# Substitutions in a minibinder against Mini-ribonuclease 3

The starting design was an 86-residue minibinder that laid two helices against Mini-ribonuclease 3 from Natranaerobius. All structures and binding effects described here were predicted by computer, not measured in a laboratory.

Target sequence: MKAFEKTIEQKTKTGQFSPQSLAYLGDAVYELYVRLQSTATPYNSVSNLHENTVRLVSAPTQAVLLDKIYPKLTKEEQAIVRRGKNAKVHQPPKGVRYYEYRLATGFEALVGYLYLKEREDRIEELLINEVNRELSNEECK

Starting design: GDDDDDDDEDYLEYLLHEITRIFRRISFTYQKLVQALLAAENGDGSPEARARIARYRAIIARLREKLKALVSQFFERLAAADDDDQ

A model of the two together, with the target as the first chain:
């Protein structure tokens, strides 16, 4: 185990890395991941790539993804999600339900946390099948 | 609290936000690169089109190097903060 992994765990537990900061990072990390996966799907047009990115990074979709992956999370990962969900946040974007916004923040905090722990492999492990399913689902609106 | 600990926490947060900004720039530039590649596959193989593709690739490469440097700074500062006992 790398020394940085334990340090990240400790600083996160003691609040040195706020859930909001983890979520800000995780939002950007996840968006790039979605864009890379979208370009690996050969039937997508340019307009579909944009529309799929917007949909996949939306709070409602992130809440659904979190629900699907939650049983696969370790206790540590679940704790990060809870801290993100319970973080004090500003009002949700227009048209986004408060509970979806909280779940999305938990999802993004998890992604940011895993990135800082150098666990991009874990991000892919948790998300590759769900993201590819959403990219291939023409009937999902 | 020690003054050094507070400065390290603020600087670590700054580095996280800088890393986040670089990720967003990579995402944006990557979208532009993909659009240029698709246009080229639809018949635009001009020197200008190839130059556009080369430019976006170069921008992404520079951003990836900047990202590596910021991530290294973050971990170096993180390690220094752990060793600091005042």
């Amino acid at each position: 185990m790398k020394a940085f992994e334990k340090t990240i765990e400790q600083k996160t537990k003691t609040g040195q890395f706020s859930p909001q900061s983890l979520a800000y990072l995780g939002d950007a990390v996840y968006e790039l991941y979605v864009r890379l996966q979208s370009t690996a799907t050969p039937y997508n047009s340019v307009s579909n790539l944009h529309e799929n990115t917007v949909r996949l990074v939306s709070a409602p979709t992130q809440a659904v993804l979190l629900d699907k992956i939650y049983p696969k999370l370790t206790k540590e990962e679940q704790a990060i999600v809870r801290r993100g969900k319970n973080a004090k946040v500003h009002q949700p974007p227009k048209g986004v339900r408060y509970y979806e916004y909280r779940l999305a923040t938990g999802f993004e905090a998890l992604v940011g946390y895993l990135y800082l722990k150098e666990r991009e492999d874990r991000i892919e492990e948790l998300l590759i099948n769900e993201v590819n399913r959403e990219l291939s689902n023409e009937e999902c609106k | 609290g020690d003054d050094d600990d507070d400065d390290d926490e603020d600087y670590l947060e700054y580095l996280l936000h800088e890393i986040t900004r670089i990720f967003r720039r990579i995402s944006f530039t990557y979208q532009k690169l993909v659009q240029a590649l698709l246009a080229a596959e639809n018949g635009d193989g001009s020197p200008e089109a190839r130059a556009r593709i080369a430019r976006y690739r170069a921008i992404i490469a520079r951003l990836r190097e900047k990202l590596k440097a910021l991530v290294s700074q973050f971990f170096e500062r993180l390690a220094a903060a752990d060793d600091d006992d005042q």

Helix 1 supplied most of the interface. At its middle, binder F23 and I26 met a hydrophobic patch around target L32, and binder R24 formed a salt bridge with target D27. From helix 2, F74, F75 and L78 covered a surface including target F4, I8 and F17. Each variant was made from the current lead, initially this design.

## L12V and R24T

Binder L12 grazed target F17, while R24 paired with target D27 and rested on A28. With L12V and R24T, predicted binding was greatly weakened relative to the current lead. The variant could not be placed reliably, perhaps because short, neutral threonine cannot replace a salt bridge.

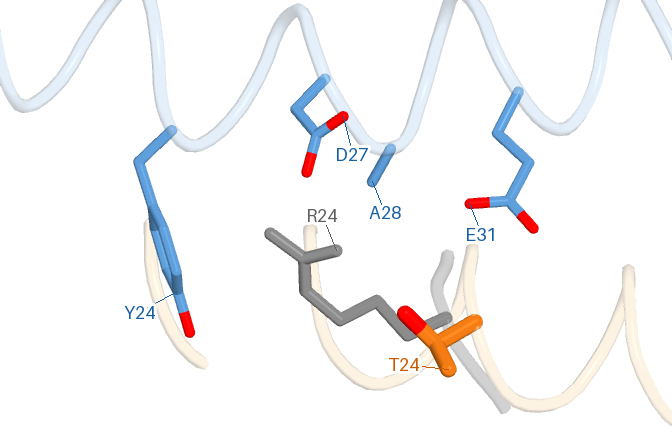
R24T near target Y24, D27, A28 and E31, with the old side chain gray, the new one orange and target residues blue. These views use one predicted model apiece and draw its polar contacts as dashes; the text goes by what most predictions agree on, which may be fewer bonds.

## I26F and S27I

Binder I26 lay against target L32, and S27 brushed target A28, E31, L32 and R35. After I26F and S27I, the binder was expected to bind far more loosely. No dependable pose emerged; two larger side chains may have crowded the helices apart.

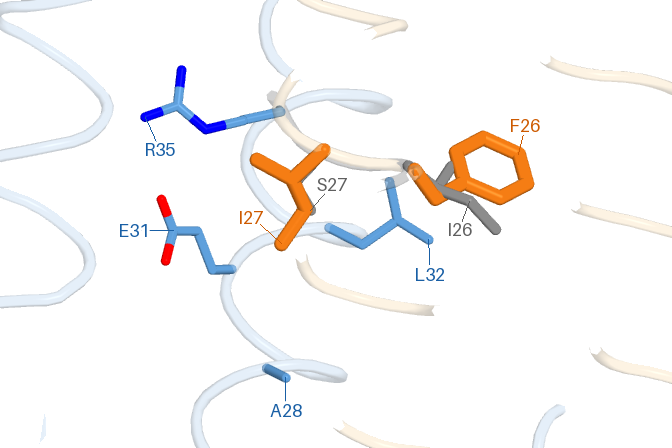
S27I and I26F beside target A28, E31, L32 and R35.

## L12E and F23Y

Binder L12 skimmed target F17, and F23 nestled among target A28, V29, L32 and Y115. The L12E and F23Y variant, modelled against the target, showed a large loss in affinity. Its placement was uncertain. Both substitutions brought polar groups to hydrophobic surfaces, where shedding water was probably costly.

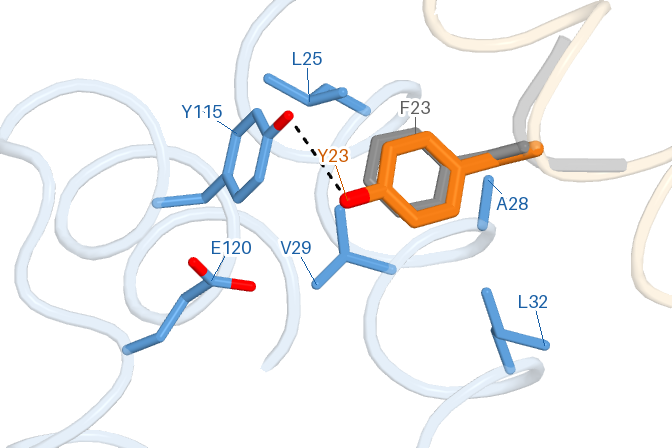
F23Y among target L25, A28, V29, L32 and Y115.

## E13T and F75W

Binder E13 hydrogen-bonded to target S21, and F75 leaned on target F4 and E118. In the prediction, E13T with F75W seemed to hurt binding. No clear pose resulted. Threonine may have been too short for the hydrogen bond, or tryptophan too bulky for its site.

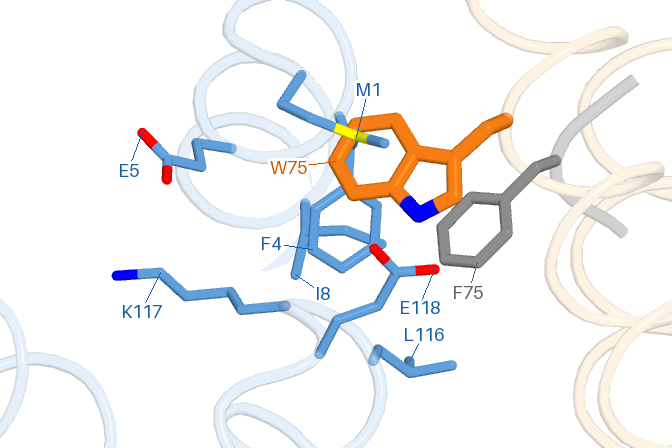
F75W near target F4, I8, L116 and E118.

## L12W and V34Q

Binder L12 only just reached target F17, while V34 sat against target T39 and L49. For L12W with V34Q, the predicted verdict was favorable, and this variant became the current lead.

W12 packed against target K11 and F17. Q34 kept the contact with target L49 and hydrogen-bonded to target T39 and the R35 backbone, although binder Y30 lost its own bond to T39. The broader ring, the amide's hydrogen bonds or both could explain the gain.

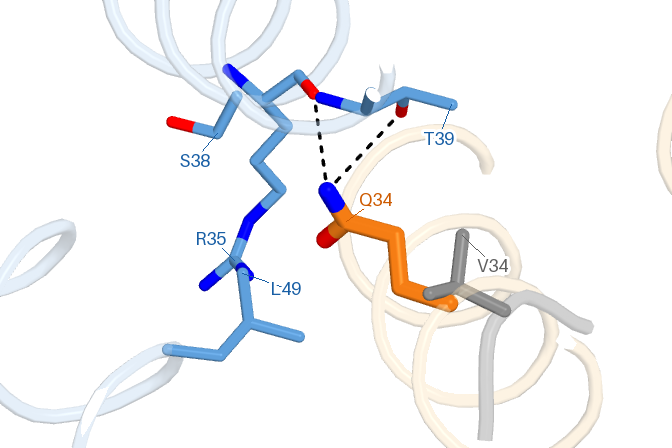
V34Q with target R35, S38, T39 and L49.

## F23W and Q35I

Binder F23 occupied the patch around target V29 and L32, and Q35 touched target V46. With F23W and Q35I, computed binding was much weaker than for the current lead. The binder found no convincing position, possibly because tryptophan overfilled the patch.

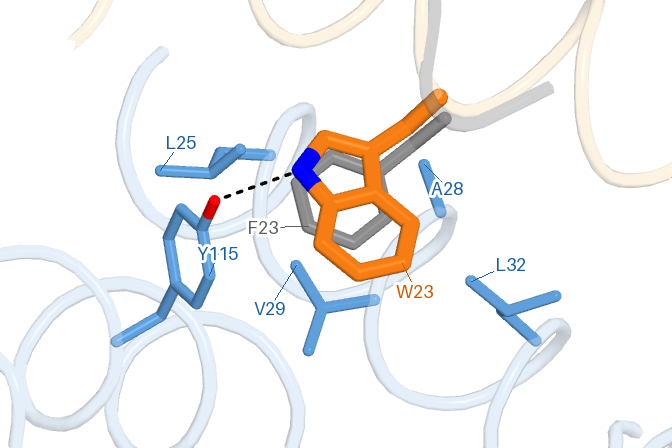
F23W among target L25, A28, V29, L32 and Y115.

## Q31K and L38I

Binder Q31 rested on target R35, and L38 on target V46. After Q31K and L38I, the binder was predicted to bind tighter, and both were carried forward.

K31 only grazed target R35, while I38 met target Y43. Binder Q34 gained a hydrogen bond to target S38, and binder E9 packed against target Q16. Isoleucine's branching may have seated this end of the helix better, though its effect was not isolated.

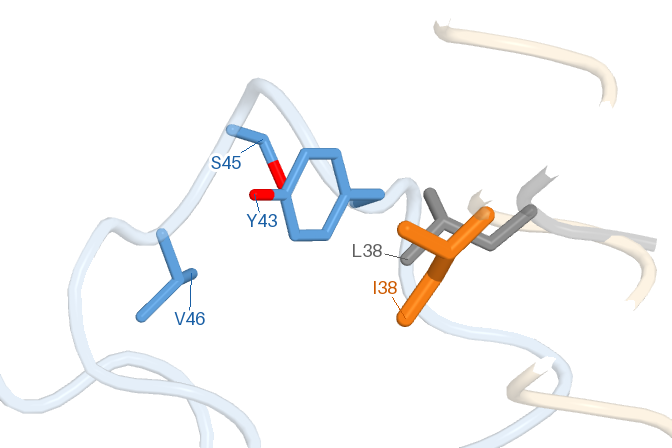
L38I beside target Y43, S45 and V46.

## T20I and I26L

Binder T20 contacted target Y24, and I26 contacted target L32. The T20I and I26L variant showed essentially no change in predicted affinity and was not kept.

I20 reached target Y24 and L25, and L26 still covered target L32. Binder L16 shifted from target L116 to L25, while binder E13 and H17 lost their contacts with target S21 and Y24. Gains and losses may have cancelled.

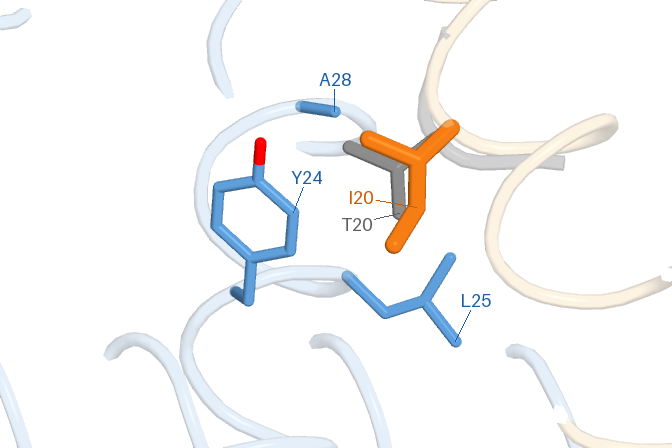
T20I with target Y24, L25 and A28.

## W12D and S27E

Binder W12 covered target K11 and F17; S27 now touched target E31 and hydrogen-bonded to the L32 backbone. W12D with S27E seemed to hurt modelled binding severely. No reliable pose was found. Aspartate gave up the aromatic surface, and glutamate may have been cramped or repelled by target E31.

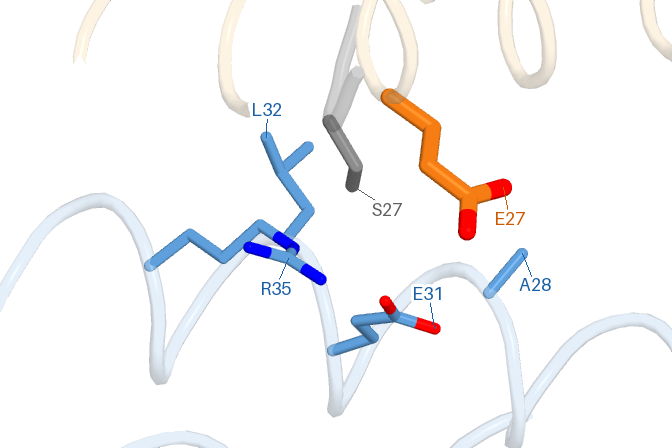
S27E near target A28, E31, L32 and R35.

## Q34Y and E41T

Binder Q34 hydrogen-bonded to the side chain and backbone of target S38, while E41 brushed target Y43 and N44. For Q34Y with E41T, the computed verdict was strongly unfavorable. Y34 lay against target T39 and L49 without those bonds, and T41 made no lasting contact. Packing alone apparently could not replace the amide's interactions.

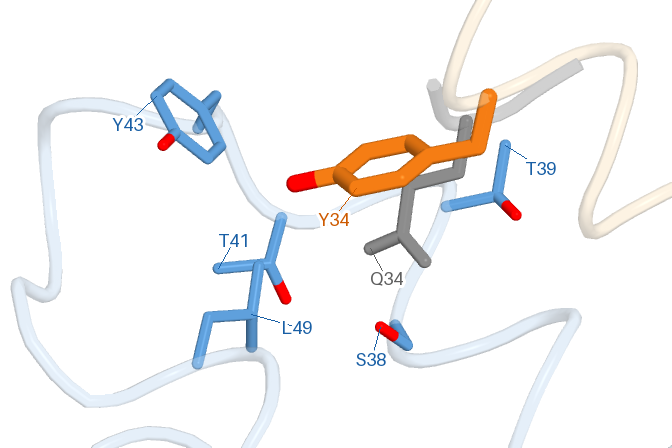
Q34Y with target S38, T39, Y43 and L49.

## F23L and E41K

Binder F23 spanned target L25, A28, V29, L32 and Y115, while E41 skimmed target Y43 and N44. With F23L and E41K, predicted binding improved, making this the current lead.

L23 packed only against target A28, and K41 grazed target P42 and Y43. Binder Q34 gained a hydrogen bond to target R35, while binder E9 left target Q16. These contacts do not readily explain the gain, though a smaller residue at 23 might have let the helix settle.

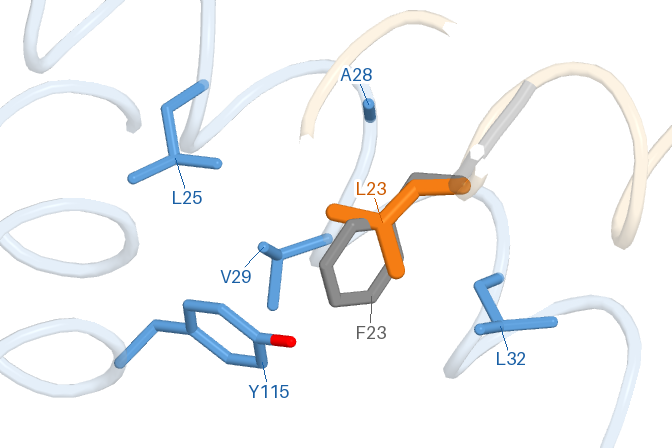
F23L among target L25, A28, V29, L32 and Y115.

## H17E and L37R

Binder H17 leaned on target Y24, and L37 lightly touched target T39. After H17E and L37R, the binder was expected to bind much as before, so the current lead stayed. Both new side chains merely brushed those same neighbors. Binder I38 gained contact with target N44, while Q34 lost its bonds to target R35 and S38; why that cost so little is unclear.

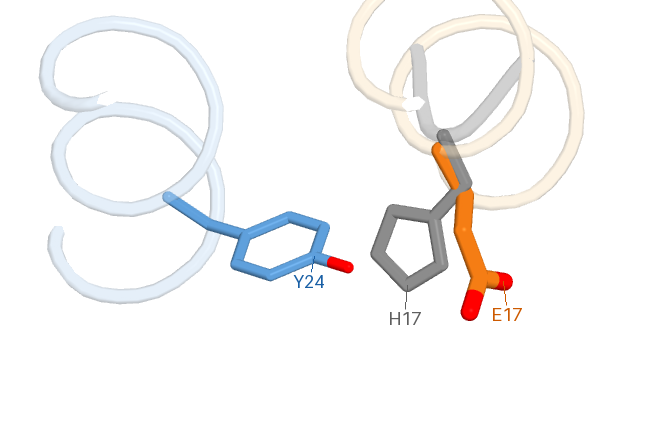
H17E beside target Y24.

## T20L and R24M

Binder T20 sat against target Y24 and L25; R24 hydrogen-bonded to target Y24 and paired with D27. The T20L and R24M variant showed a large loss in predicted affinity. It had no trustworthy pose. Methionine is long but uncharged, so this result, like the one involving R24T, suggests that the salt bridge mattered.

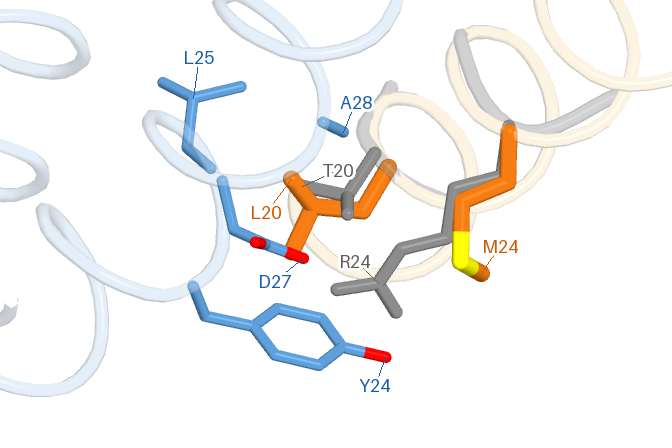
R24M and T20L, laid onto the earlier design's pose, with target Y24, L25, D27 and A28.

## R64W and F75Y

On helix 2, R64 grazed target L36, and F75 rested on target F4 and E118. R64W with F75Y seemed not to matter for predicted binding, and neither was kept. W64 reached target L32, while Y75 preserved the ring's contacts and hydrogen-bonded to the backbone of target L116. That bond may only have replaced one to water.

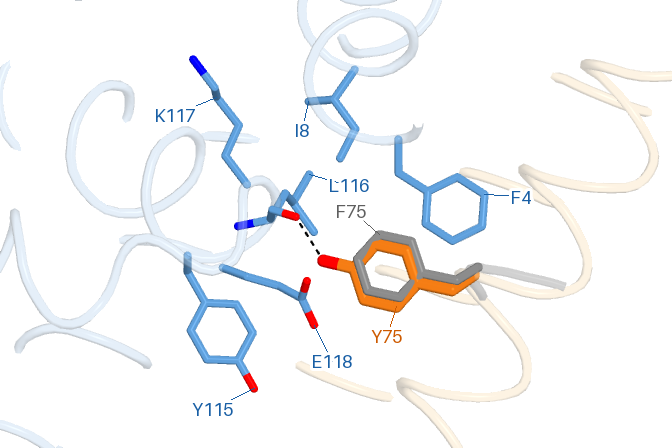
F75Y near target F4, I8, L116 and E118.

## F75Y and A79E

Binder F75 and A79 both touched target F4, with F75 also meeting target E118. For F75Y with A79E, the modelled verdict was neutral, leaving the current lead in place. Y75 again bonded to the target L116 backbone, E79 scarcely reached target F4, and binder R24 lost its hydrogen bond to target Y24. These small changes may have balanced.

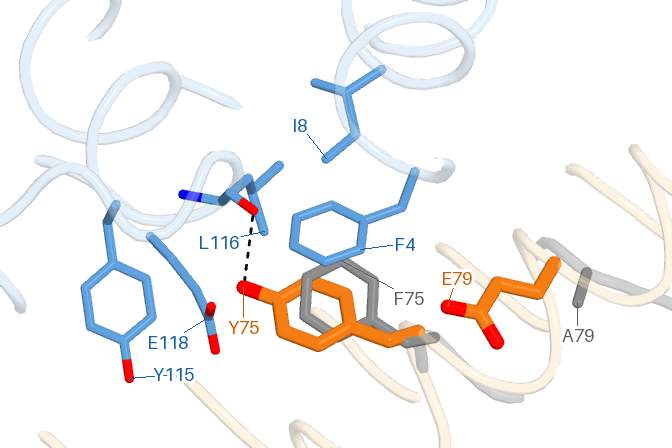
F75Y and A79E with target F4, I8, L116 and E118.

## T20I and F75Y

Binder T20 contacted target Y24 and L25, and F75 contacted target F4 and E118. With T20I and F75Y, computed binding was about unchanged, and the current lead stayed. Both positions kept their partners, and Y75 added its backbone bond. Binder E13, L16 and H17 changed contacts as in the earlier T20I variant, suggesting that isoleucine rearranged its neighbors without net benefit.

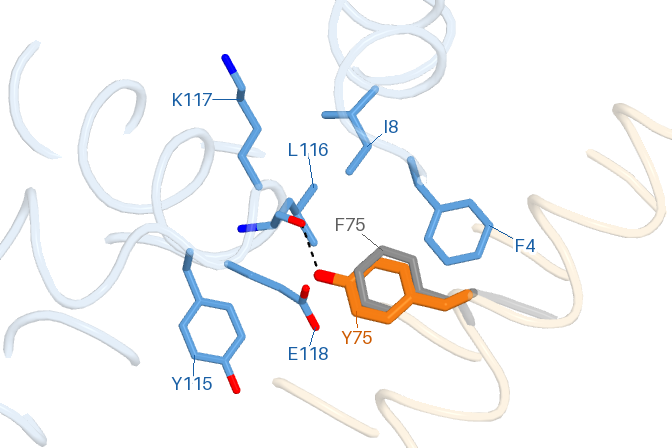
F75Y beside target F4, Y115, L116 and E118.

## L37R and A79E

Binder L37 skimmed target T39, and A79 lay against target F4. After L37R and A79E, the binder was predicted to bind about as before, and neither was adopted. R37 made no steady contact and E79 still met target F4, so both charges could probably remain in water. Binder Q34 lost its bonds to target R35 and T39, with no evident penalty.

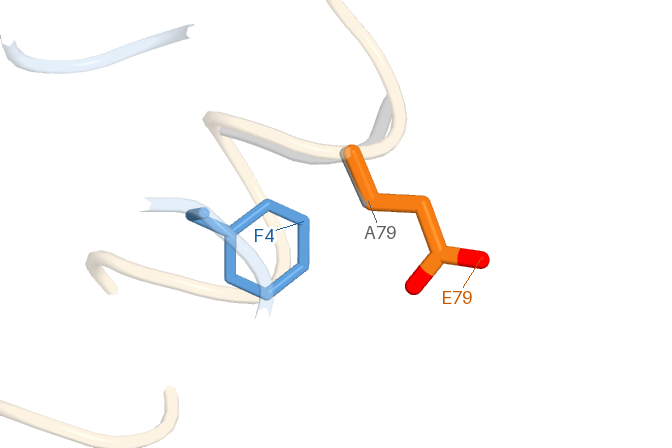
A79E beside target F4.

## I19E and Q34E

Binder I19 brushed target L25 and Y115, while Q34 hydrogen-bonded to target R35, S38 and T39. The I19E and Q34E variant showed a large loss in computed affinity.

E34 traded that network for a salt bridge with target R35, and E19 sat at the edge of target L25, Y115 and L116. Glutamate lacks glutamine's hydrogen-bond donor, but earlier variants shed some of these bonds harmlessly, so a charge near hydrophobic residues at 19 may share the blame.

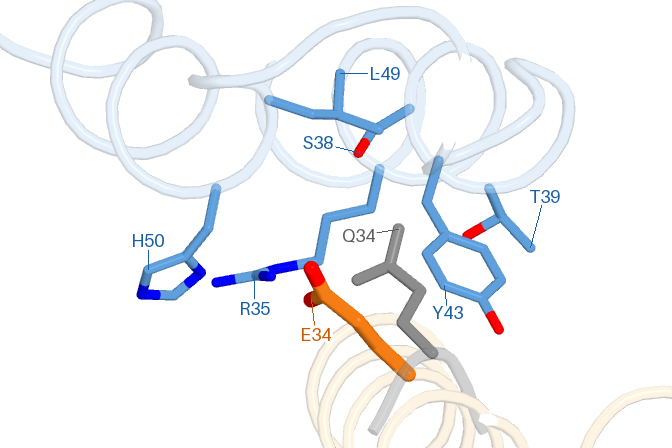
Q34E with target R35, S38, T39 and L49.

## E13Y and S27G

Binder E13 hydrogen-bonded to target S21, while S27 touched target E31 and bonded to the L32 backbone. E13Y with S27G seemed to hurt predicted binding greatly. Y13 only grazed target S21, G27 hardly reached target L32 and R35, and binder R24 lost hold of target Y24. The missing hydrogen bonds and glycine's tendency to destabilize helices are plausible causes.

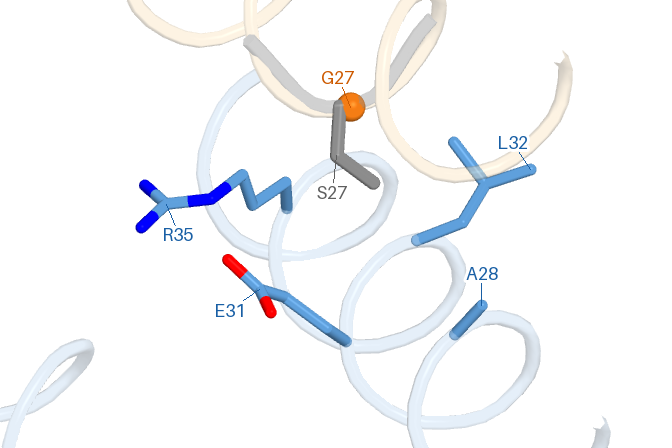
S27G near target A28, E31, L32 and R35.

## What this target wants from a binder

The best design carried L12W, F23L, Q31K, V34Q, L38I and E41K. It was predicted to bind far better than the start, with a confidently modelled interface.

Final design: GDDDDDDDEDYWEYLLHEITRILRRISFTYKKLQQALIAAKNGDGSPEARARIARYRAIIARLREKLKALVSQFFERLAAADDDDQ

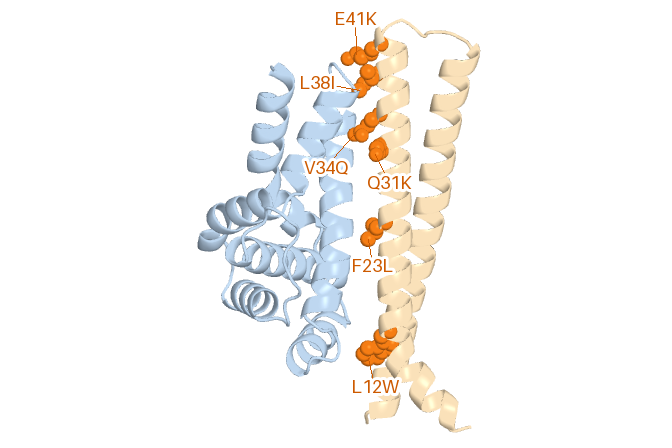
The final complex, with the target pale blue, the binder pale orange and side chains that differ from the start as orange spheres.

Because substitutions came in pairs, preferences at single positions are inferences. At the center of helix 1, the predictions favor arginine at 24 opposite target D27, a small hydrogen-bonding serine at 27, and a moderately sized hydrophobic residue such as leucine at 23. Toward one end, they favor tryptophan at 12 against target K11 and F17, and glutamate at 13 for target S21. Toward the other, they favor glutamine at 34 among target R35, S38 and T39, and isoleucine at 38 against target Y43, V46 and L49. On helix 2, the hydrophobic F74, F75 and L78 covered the surface around target F4, I8 and F17.

Binder positions 17, 37, 64 and 79 tolerated the changes tried, without predicted gain. The predictions argue against removing the charge at 24, replacing serine at 27, using rings larger than phenylalanine at 23, putting tyrosine at 34, or introducing acidic side chains at 12, 19 or 34.